# Shaping a nanobody against a MafI family immunity protein

Our target was a MafI family immunity protein from Pseudomonadota.

Target sequence: MLSIRDCLDYCDLTEDEVALIAEHEGIPDAAAAQVACGLVQTPEGVLVLTNYMLDLIERATERGDTEKAERAKSLCARFMEDHPLPH

Starting nanobody, numbered sequentially along the chain: QLQLVETGGGLVKPGGSLRLSCVVSGFNLRYSFIAWVRQAPGKELEWVSSILSLLGITYYEDSVKGRFTISTDNAKNTLYLQMSSLKPEDTAVYYCARSLLGVGIFGYWGQGTQVTVSS

Modelled complex:
């Protein structure tokens, strides 16, 4: 089982991305890191994580948390740049 | 409940144009990865184009690049496919589809709209 640092280093994940996934799933950061690291190995998994971030952006926007919505949007854009979806 | 309703299909001559619409209810297009897919008679489903409106991202299958344009009107929660320079091989039933977590890439479909390109 990889540590959080190992997941960040080997899977090209940032702490902020892991934290968003942890929030979406309601799980500890260490578990979120391992789930995310497994998912980014395939285009389907990248799409799943992208949809998690989109859901969090929408929820933050709906409750008026503009700062969180903009931070999450920036992280989503960065994530997609780092893990581009094939088509 | 979630609904996707495609319209705008019809019979058109080669070289012609059509605009397909997909009116969506039950979710917000702005925050969704959504696509047009098509199925010609006797063939498998073929992905055509995808859009994520929130980030301004669009994707196209190679054979439709430069001929088709995907877009949304988020205020009307409506997805569009503007098709130009239509060819007989574009003949198909066209569906709009939403990606759904845990159900593969596309979990929800409309009923489809028929596009026929023929002389």
């Amino acid at each position: 089982m990889l540590s959080i640092r190992d997941c960040l280093d080997y899977c090209d994940l940032t702490e902020d991305e892991v934290a968003l996934i942890a929030e979406h799933e309601g799980i500890p950061d260490a578990a979120a890191a391992q789930v995310a690291c497994g998912l980014v190995q395939t285009p389907e998994g990248v799409l799943v994580l992208t949809n998690y971030m989109l859901d969090l952006i929408e929820r933050a926007t709906e409750r008026g948390d503009t700062e969180k919505a903009e931070r999450a949007k920036s992280l989503c854009a960065r994530f997609m740049e780092d893990h581009p979806l094939p088509h | 409940q979630l609904q996707l309703v495609e319209t705008g299909g019809g019979l058109v001559k080669p070289g012609g144009s059509l605009r397909l619409s997909c009116v969506v209810s039950g979710f917000n297009l702005r925050y969704s990865f959504i696509a047009w897919v098509r199925q010609a008679p006797g063939k498998e489903l073929e992905w055509v184009s995808s859009i994520l409106s929130l980030l301004g991202i669009t994707y196209y299958e190679d054979s439709v690049k430069g001929r088709f344009t995907i877009s949304t009107d988020n205020a009307k929660n409506t997805l569009y496919l503007q098709m130009s320079s239509l060819k007989p091989e574009d003949t198909a039933v066209y569906y709009c589809a939403r990606s759904l977590l845990g159900v593969g890439i596309f979990g929800y479909w409309g009923q489809g709209t028929q596009v026929t390109v023929s002389s």

Every structure and binding effect I describe was predicted by a model, and none was measured in an experiment.

## Round 1: Leu55Tyr, Tyr59Gly and Ser99Leu

Let's begin with three mutations made together. In the binder's CDR2 loop, Leu55 lay against target Lys73, Cys76 and Ala77, and Tyr59 against target His87. In CDR3, Ser99 touched target Leu47 and hydrogen-bonded to Asn51.

Predicted binding was weaker, so the starting design remained the current lead. The variant could not be placed reliably, and although losing the ring beside His87 may have hurt, we cannot separate the three effects.

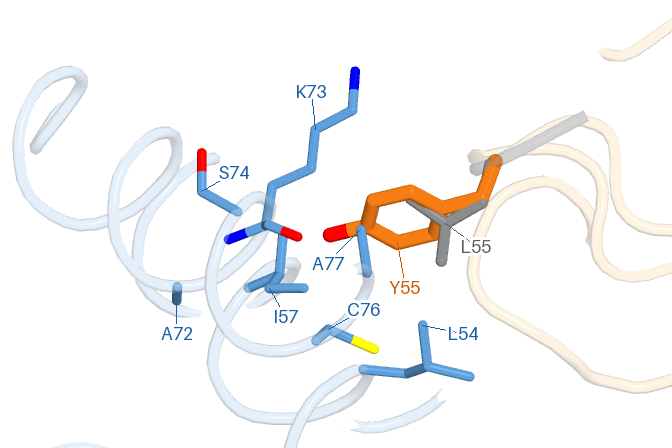
Leu55Tyr overlaid on the earlier pose near target Lys73, Cys76 and Ala77, with the old side chain gray, the new one orange and target residues blue. Only one of the repeated predictions is pictured each time, with dashes for its possible hydrogen bonds; the discussion ignores those that don't recur across predictions.

## Round 2: Leu54Ile

Next, binder Leu54, a CDR2 residue resting on target Ile57 and Lys73, became its isomer, isoleucine.

Predicted binding was essentially unchanged, and leucine stayed. The new pose was uncertain, so I can only suggest that the branching of this side chain mattered little.

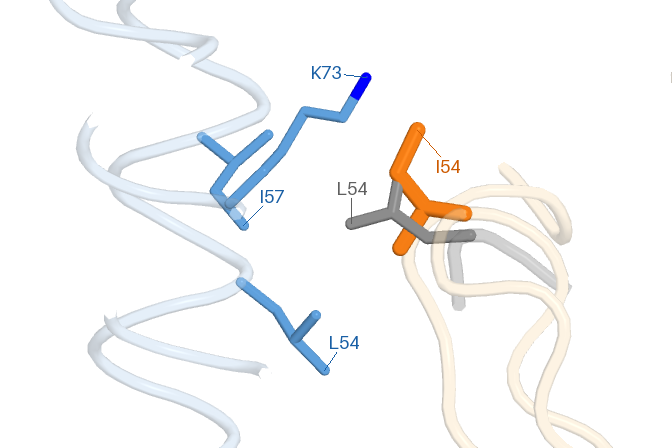
Binder Leu54Ile beside target Leu54, Ile57 and Lys73.

## Round 3: Leu55Trp

Here binder Leu55 alone changed, offering tryptophan to the helical patch of target Lys73, Cys76 and Ala77.

The variant was predicted to bind worse and was dropped. Perhaps the double ring was too bulky, though no dependable pose emerged to support that idea.

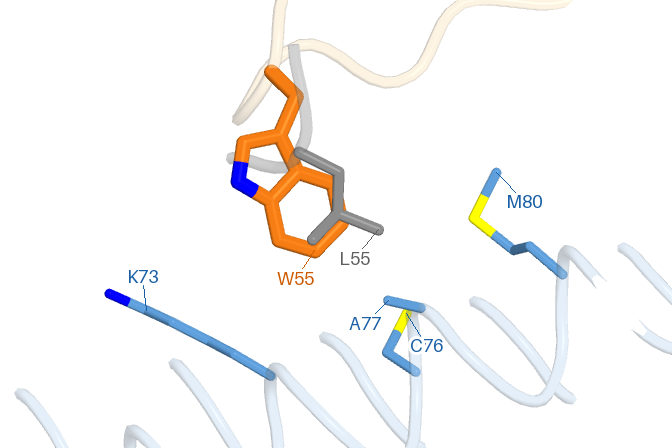
Leu55Trp with target Lys73, Cys76, Ala77 and Met80.

## Round 4: Phe33Ile and Leu55Phe

Now one ring came out and another went in. Phe33 in CDR1 had touched target Leu47 and Leu85, while binder Leu55 still faced target Lys73, Cys76 and Ala77.

This pair was far superior by the score and became the current lead. Ile33 met target Leu54 and Leu85, Phe55 kept leucine's partners while adding target Met80, and binder Tyr59 picked up target Leu85. Aromatic rings often sit well against methionine, a plausible source of the gain, but this round alone could not divide the credit.

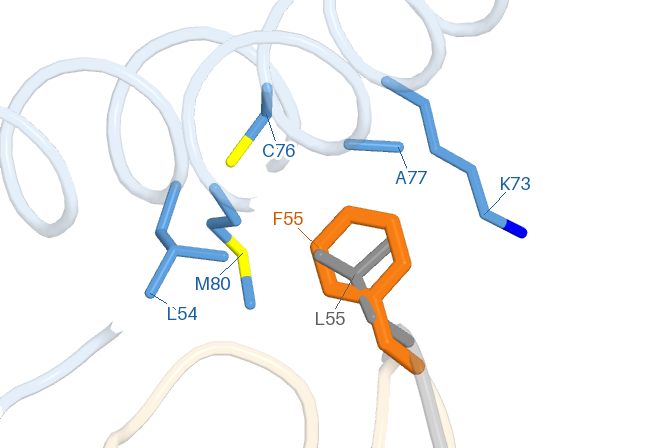
Leu55Phe among target Leu54, Lys73, Cys76, Ala77 and Met80.

## Round 5: Ile105Gly

What about removing a side chain from CDR3? Ile105, which had no lasting contact with the target, became glycine.

The variant was predicted to bind about as well, and the current lead stood. Glycine made no stable contact either, suggesting that this position contributed little to the interface.

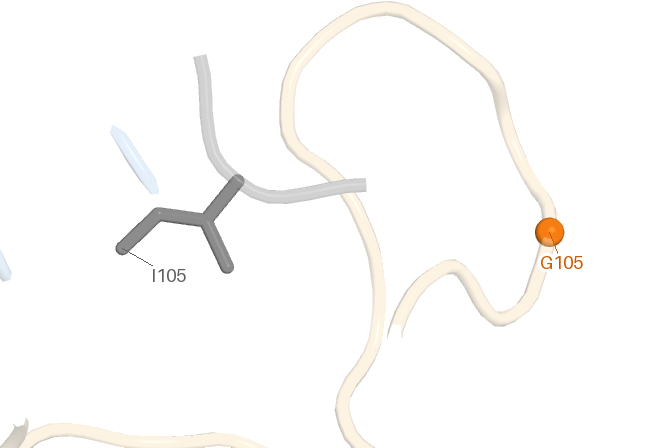
Ile105Gly, with the old binder overlaid on the new pose and no target residue close enough to draw.

## Round 6: Thr58Ile

Thr58 in CDR2 also lacked a consistent target partner. Isoleucine preserved its branched shape while removing its hydroxyl.

The mutation was predicted to strengthen binding and joined the current lead. Yet Ile58 found no regular partner either, so the contacts do not explain this gain.

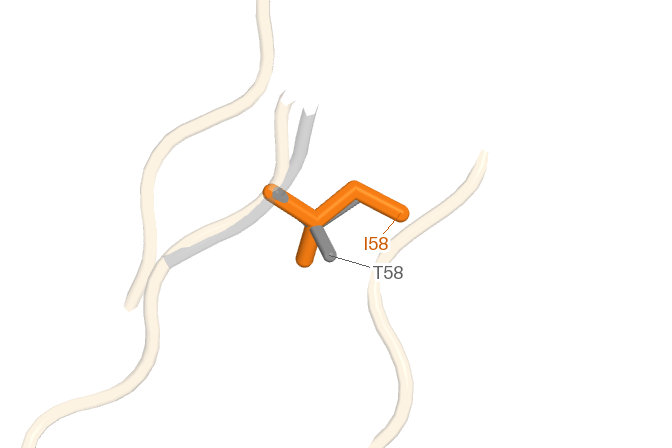
Thr58Ile, with no target residue near enough to show.

## Round 7: Phe55Leu, Ile57Val and Leu101Gly

Three binder side chains shrank at once. Phe55 had covered target Lys73, Cys76, Ala77 and Met80; binder Ile57 had touched target Met80 and Leu85; and Leu101 in CDR3 had leaned on target Glu44.

Predicted binding was far weaker, and the set was discarded. Leu55 lost Met80, Val57 lost Leu85, and Gly101 only grazed target Leu47, Val48 and Asn51. Thinner CDR2 packing was a likely cause, although no mutation was isolated here.

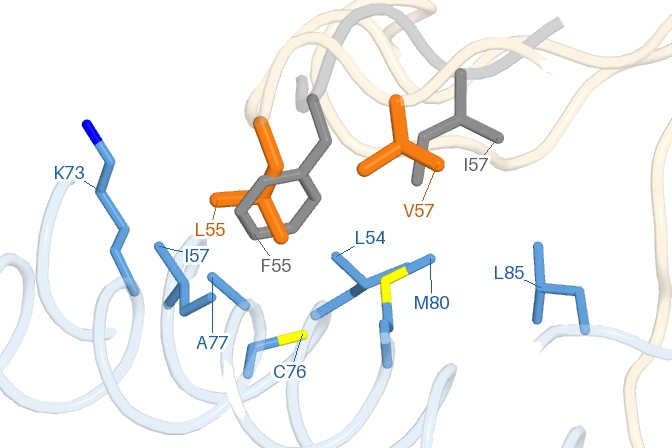
Binder Phe55Leu and Ile57Val near target Lys73, Cys76, Ala77, Met80 and Leu85.

## Round 8: Tyr31Gln and Leu100Lys

Two more polar side chains came next. Tyr31 in CDR1 had rested against target Ile57 and Glu58, and Leu100 in CDR3 had made a backbone hydrogen bond to target Asn51.

By the score, this variant was far inferior to the current lead and went no further. Its placement was unreliable, so losing the aromatic surface and introducing a charge both remained possible explanations.

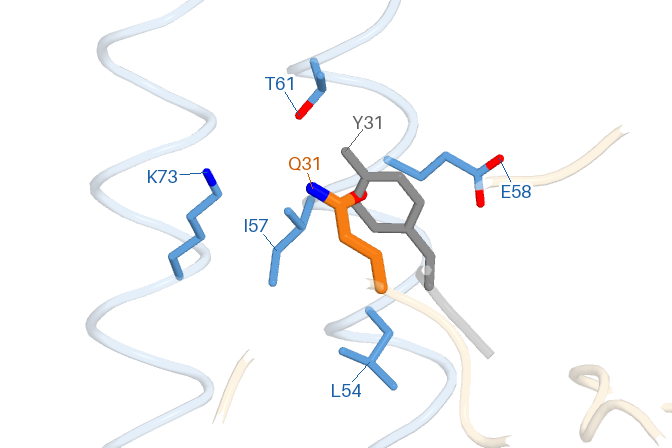
Tyr31Gln beside target Ile57, Glu58 and Thr61.

## Round 9: Ile33Leu

Consider another swap between isomers. Binder Ile33, which touched target Leu54 in the current lead, became leucine.

This was predicted to weaken binding, so isoleucine stayed. Leu33 contacted target Leu85 instead of Leu54. I would infer that shape mattered here, with isoleucine better suited to reaching the target's Leu54.

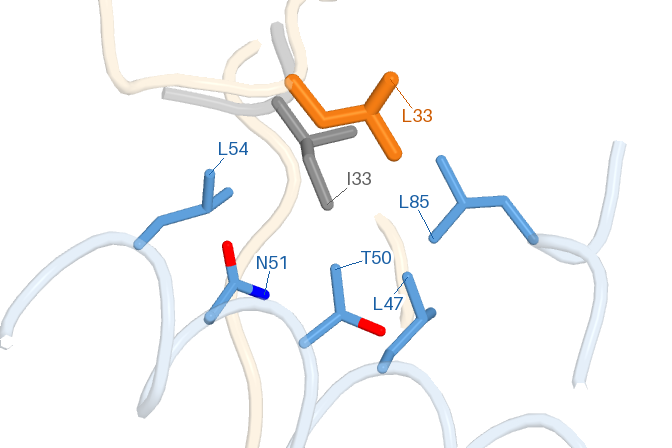
Ile33Leu among target Leu47, Thr50, Leu54 and Leu85.

## Round 10: Leu101Gly

One mutation from round 7 now returned on its own, removing the CDR3 leucine side chain that lay against target Glu44.

Predicted binding was stronger, giving us a new current lead. Gly101 merely brushed target Glu44, Leu47 and Val48, but binder Ser99 gained a backbone hydrogen bond to target Asn51. Removing a greasy group beside an acid, or adding flexibility, may have let the loop settle.

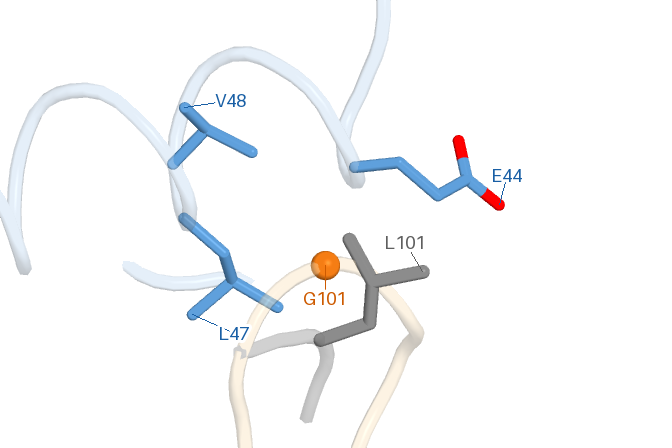
Leu101Gly with target Glu44, Leu47 and Val48.

## Round 11: Leu54Glu

Recall that binder Leu54 touched target Ile57 and Lys73. This time it became negatively charged glutamate.

The two designs were comparable by the score, and leucine was retained. Glu54 lay along Lys73, forming both a salt bridge and a backbone hydrogen bond with it, while binder Phe55 gained target Leu54 and Ile57. Those additions may have been offset by the cost of stripping water from the charges and by position 54 losing its own contact with target Ile57.

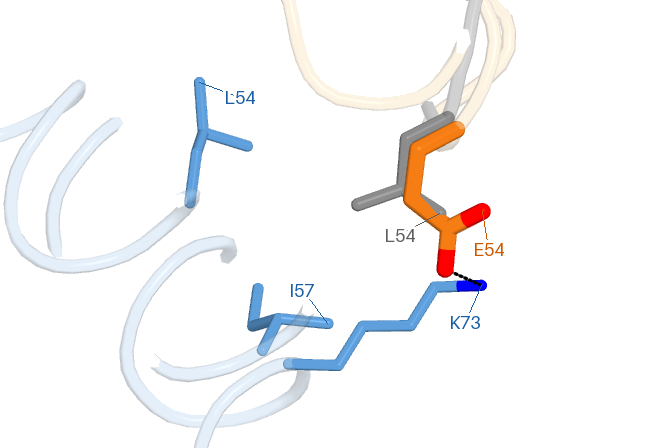
Binder Leu54Glu beside target Leu54, Ile57 and Lys73.

## Round 12: Phe55Leu

Binder Phe55, spanning target Lys73, Cys76, Ala77 and Met80, went back to leucine with nothing else altered.

The reversion was predicted to bind far worse, and phenylalanine stayed. Leucine kept the other partners but lost Met80. This isolated the value of Phe55, probably through its reach to that methionine, and helped explain rounds 4 and 7.

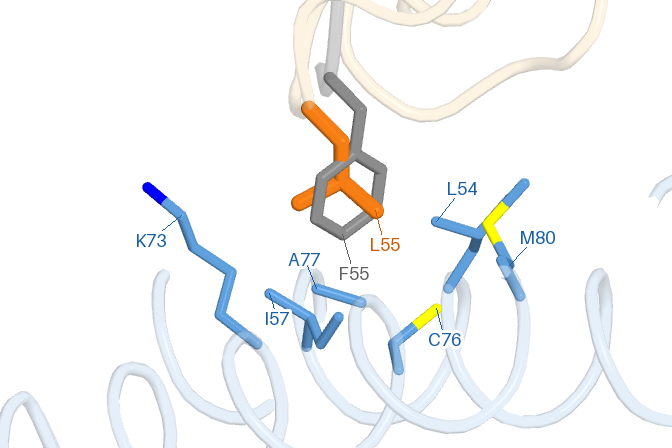
Phe55Leu against target Lys73, Cys76, Ala77 and Met80.

## Round 13: Arg30Leu, Ser99Leu and Ile105Gly

These mutations spanned two loops. Arg30 in CDR1 sat near target Lys73, another positive charge. In CDR3, Ser99 had its backbone hydrogen bond to target Asn51, and Ile105 had no persistent partner.

Together they were predicted to strengthen binding, and all three entered the current lead. Leu99 kept the hydrogen bond and added packing against target Leu47, while Leu30 and Gly105 made no lasting contact. Since Ile105Gly had been neutral earlier, relief of charge repulsion and the added packing were the likelier contributors, though neither was tested alone.

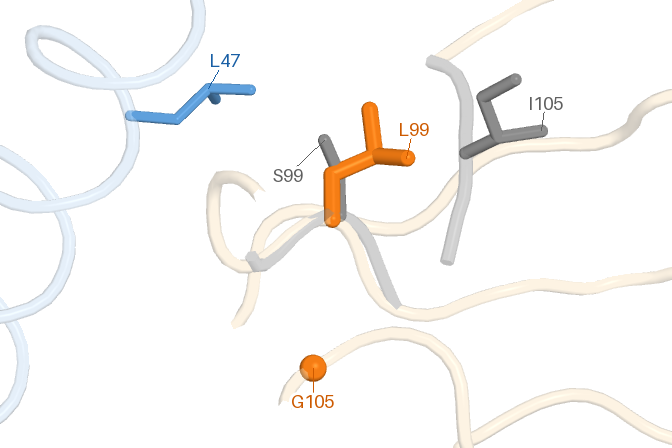
Ser99Leu and Ile105Gly, shown with target Leu47.

## Round 14: Leu99Asp

The new binder Leu99, touching target Leu47 and bonded to Asn51, then became aspartate.

Predicted binding hardly moved, and the current lead kept leucine. Asp99 preserved both the Leu47 contact and the backbone hydrogen bond, which suggested that a hydrophobic side chain was not essential here.

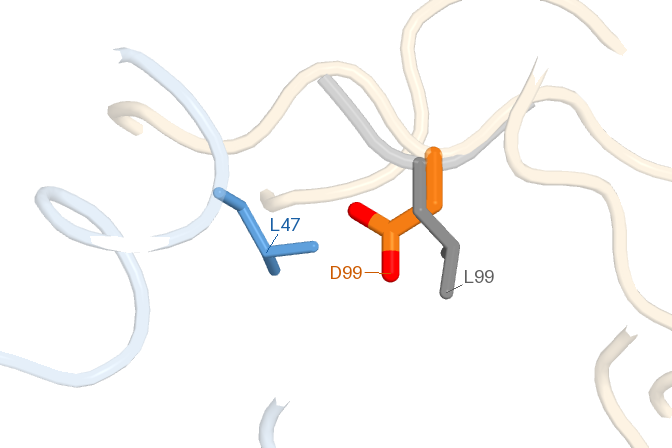
Leu99Asp next to target Leu47.

## Round 15: Tyr31Phe, Leu52Gly and Tyr59Asn

Turn now to CDR1 and CDR2. Binder Tyr31 had contacted target Ile57 and Glu58, binder Leu52 had nestled among target Leu54, Met80 and Leu85, and binder Tyr59 had met target His87.

With all three changed, predicted binding was much weaker, so the current lead held. No trustworthy pose was obtained. I suspect glycine left a gap in the hydrophobic cluster, but either tyrosine mutation could also have contributed.

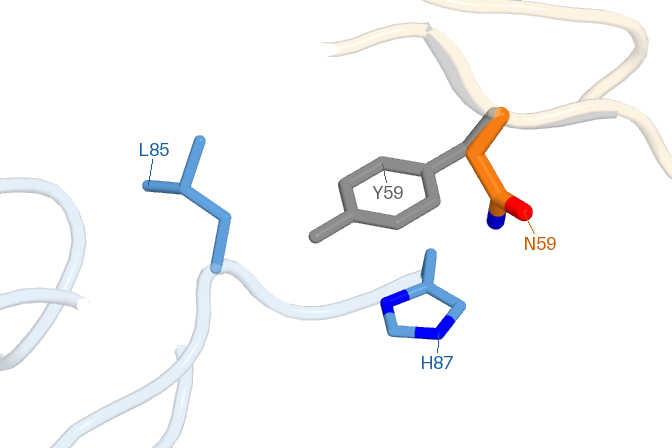
Tyr59Asn overlaid on the earlier pose, near target Leu85 and His87.

## Round 16: Leu52Phe, Leu100Val and Gly101Trp

Here binder Leu52 grew a ring amid target Leu54, Met80 and Leu85. In CDR3, Leu100 had only skimmed target Leu47, Val48 and Asn51, as Gly101 had skimmed target Glu44, Leu47 and Val48.

The combination proved far inferior by the score and was set aside. Trp101 pressed against Glu44 and Val48, and Val100 remained peripheral. Meanwhile Phe52 lost target Leu54, binder Ile33 lost target Leu85, and binder Ile57 lost target Met80. Added bulk in either loop may have disturbed the central packing.

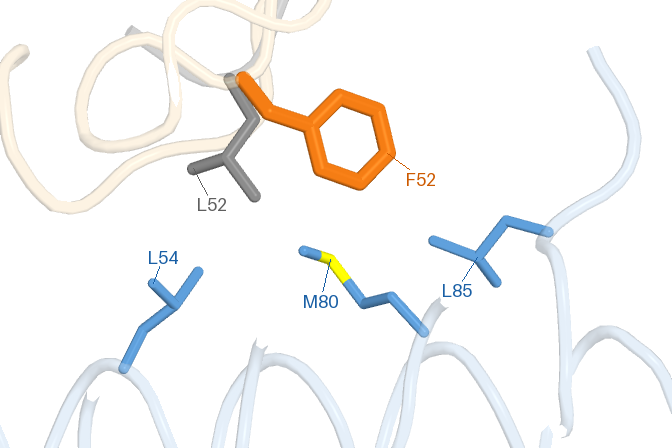
Leu52Phe among target Leu54, Met80 and Leu85.

## What this target wants from a binder

The best design came from round 13 and carried Arg30Leu, Phe33Ile, Leu55Phe, Thr58Ile, Ser99Leu, Leu101Gly and Ile105Gly. It was predicted to bind far better than the starting nanobody, with a confidently modelled interface.

Final sequence: QLQLVETGGGLVKPGGSLRLSCVVSGFNLLYSIIAWVRQAPGKELEWVSSILSLFGIIYYEDSVKGRFTISTDNAKNTLYLQMSSLKPEDTAVYYCARLLGGVGGFGYWGQGTQVTVSS

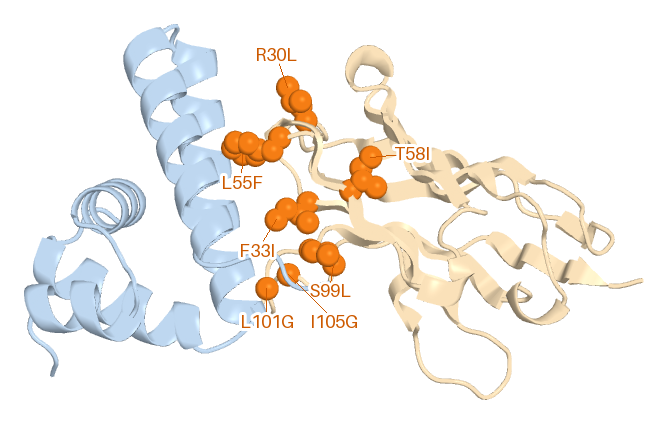
The final complex, with the target pale blue, the binder pale orange and side chains that differ from the start as orange spheres.

So what should you take away? The predictions favored closely fitted hydrophobic packing around target Leu54, Met80 and Leu85, supplied by binder Ile33, Leu52, Phe55 and Ile57. The clearest preferences were phenylalanine over leucine at position 55, where tryptophan also fared poorly, and isoleucine over leucine at 33.

Around that core, the favored design retained aromatic side chains: binder Tyr31 against target Ile57 and Glu58, and binder Trp47 and Tyr59 against target His87. In CDR3, position 99 accepted leucine or aspartate, each touching target Leu47 and keeping the backbone bond to Asn51, while 101 did best as glycine. The predictions also favored binder Ile58, for unexplained reasons, and possibly an uncharged residue at 30.

As for what to avoid, they went against combinations that shrank the CDR2 side chains, replaced the flanking tyrosines, or added bulk at 52 and 101. Even a new salt bridge to target Lys73 brought no net predicted gain, so the fit of the hydrophobic core deserves your attention first.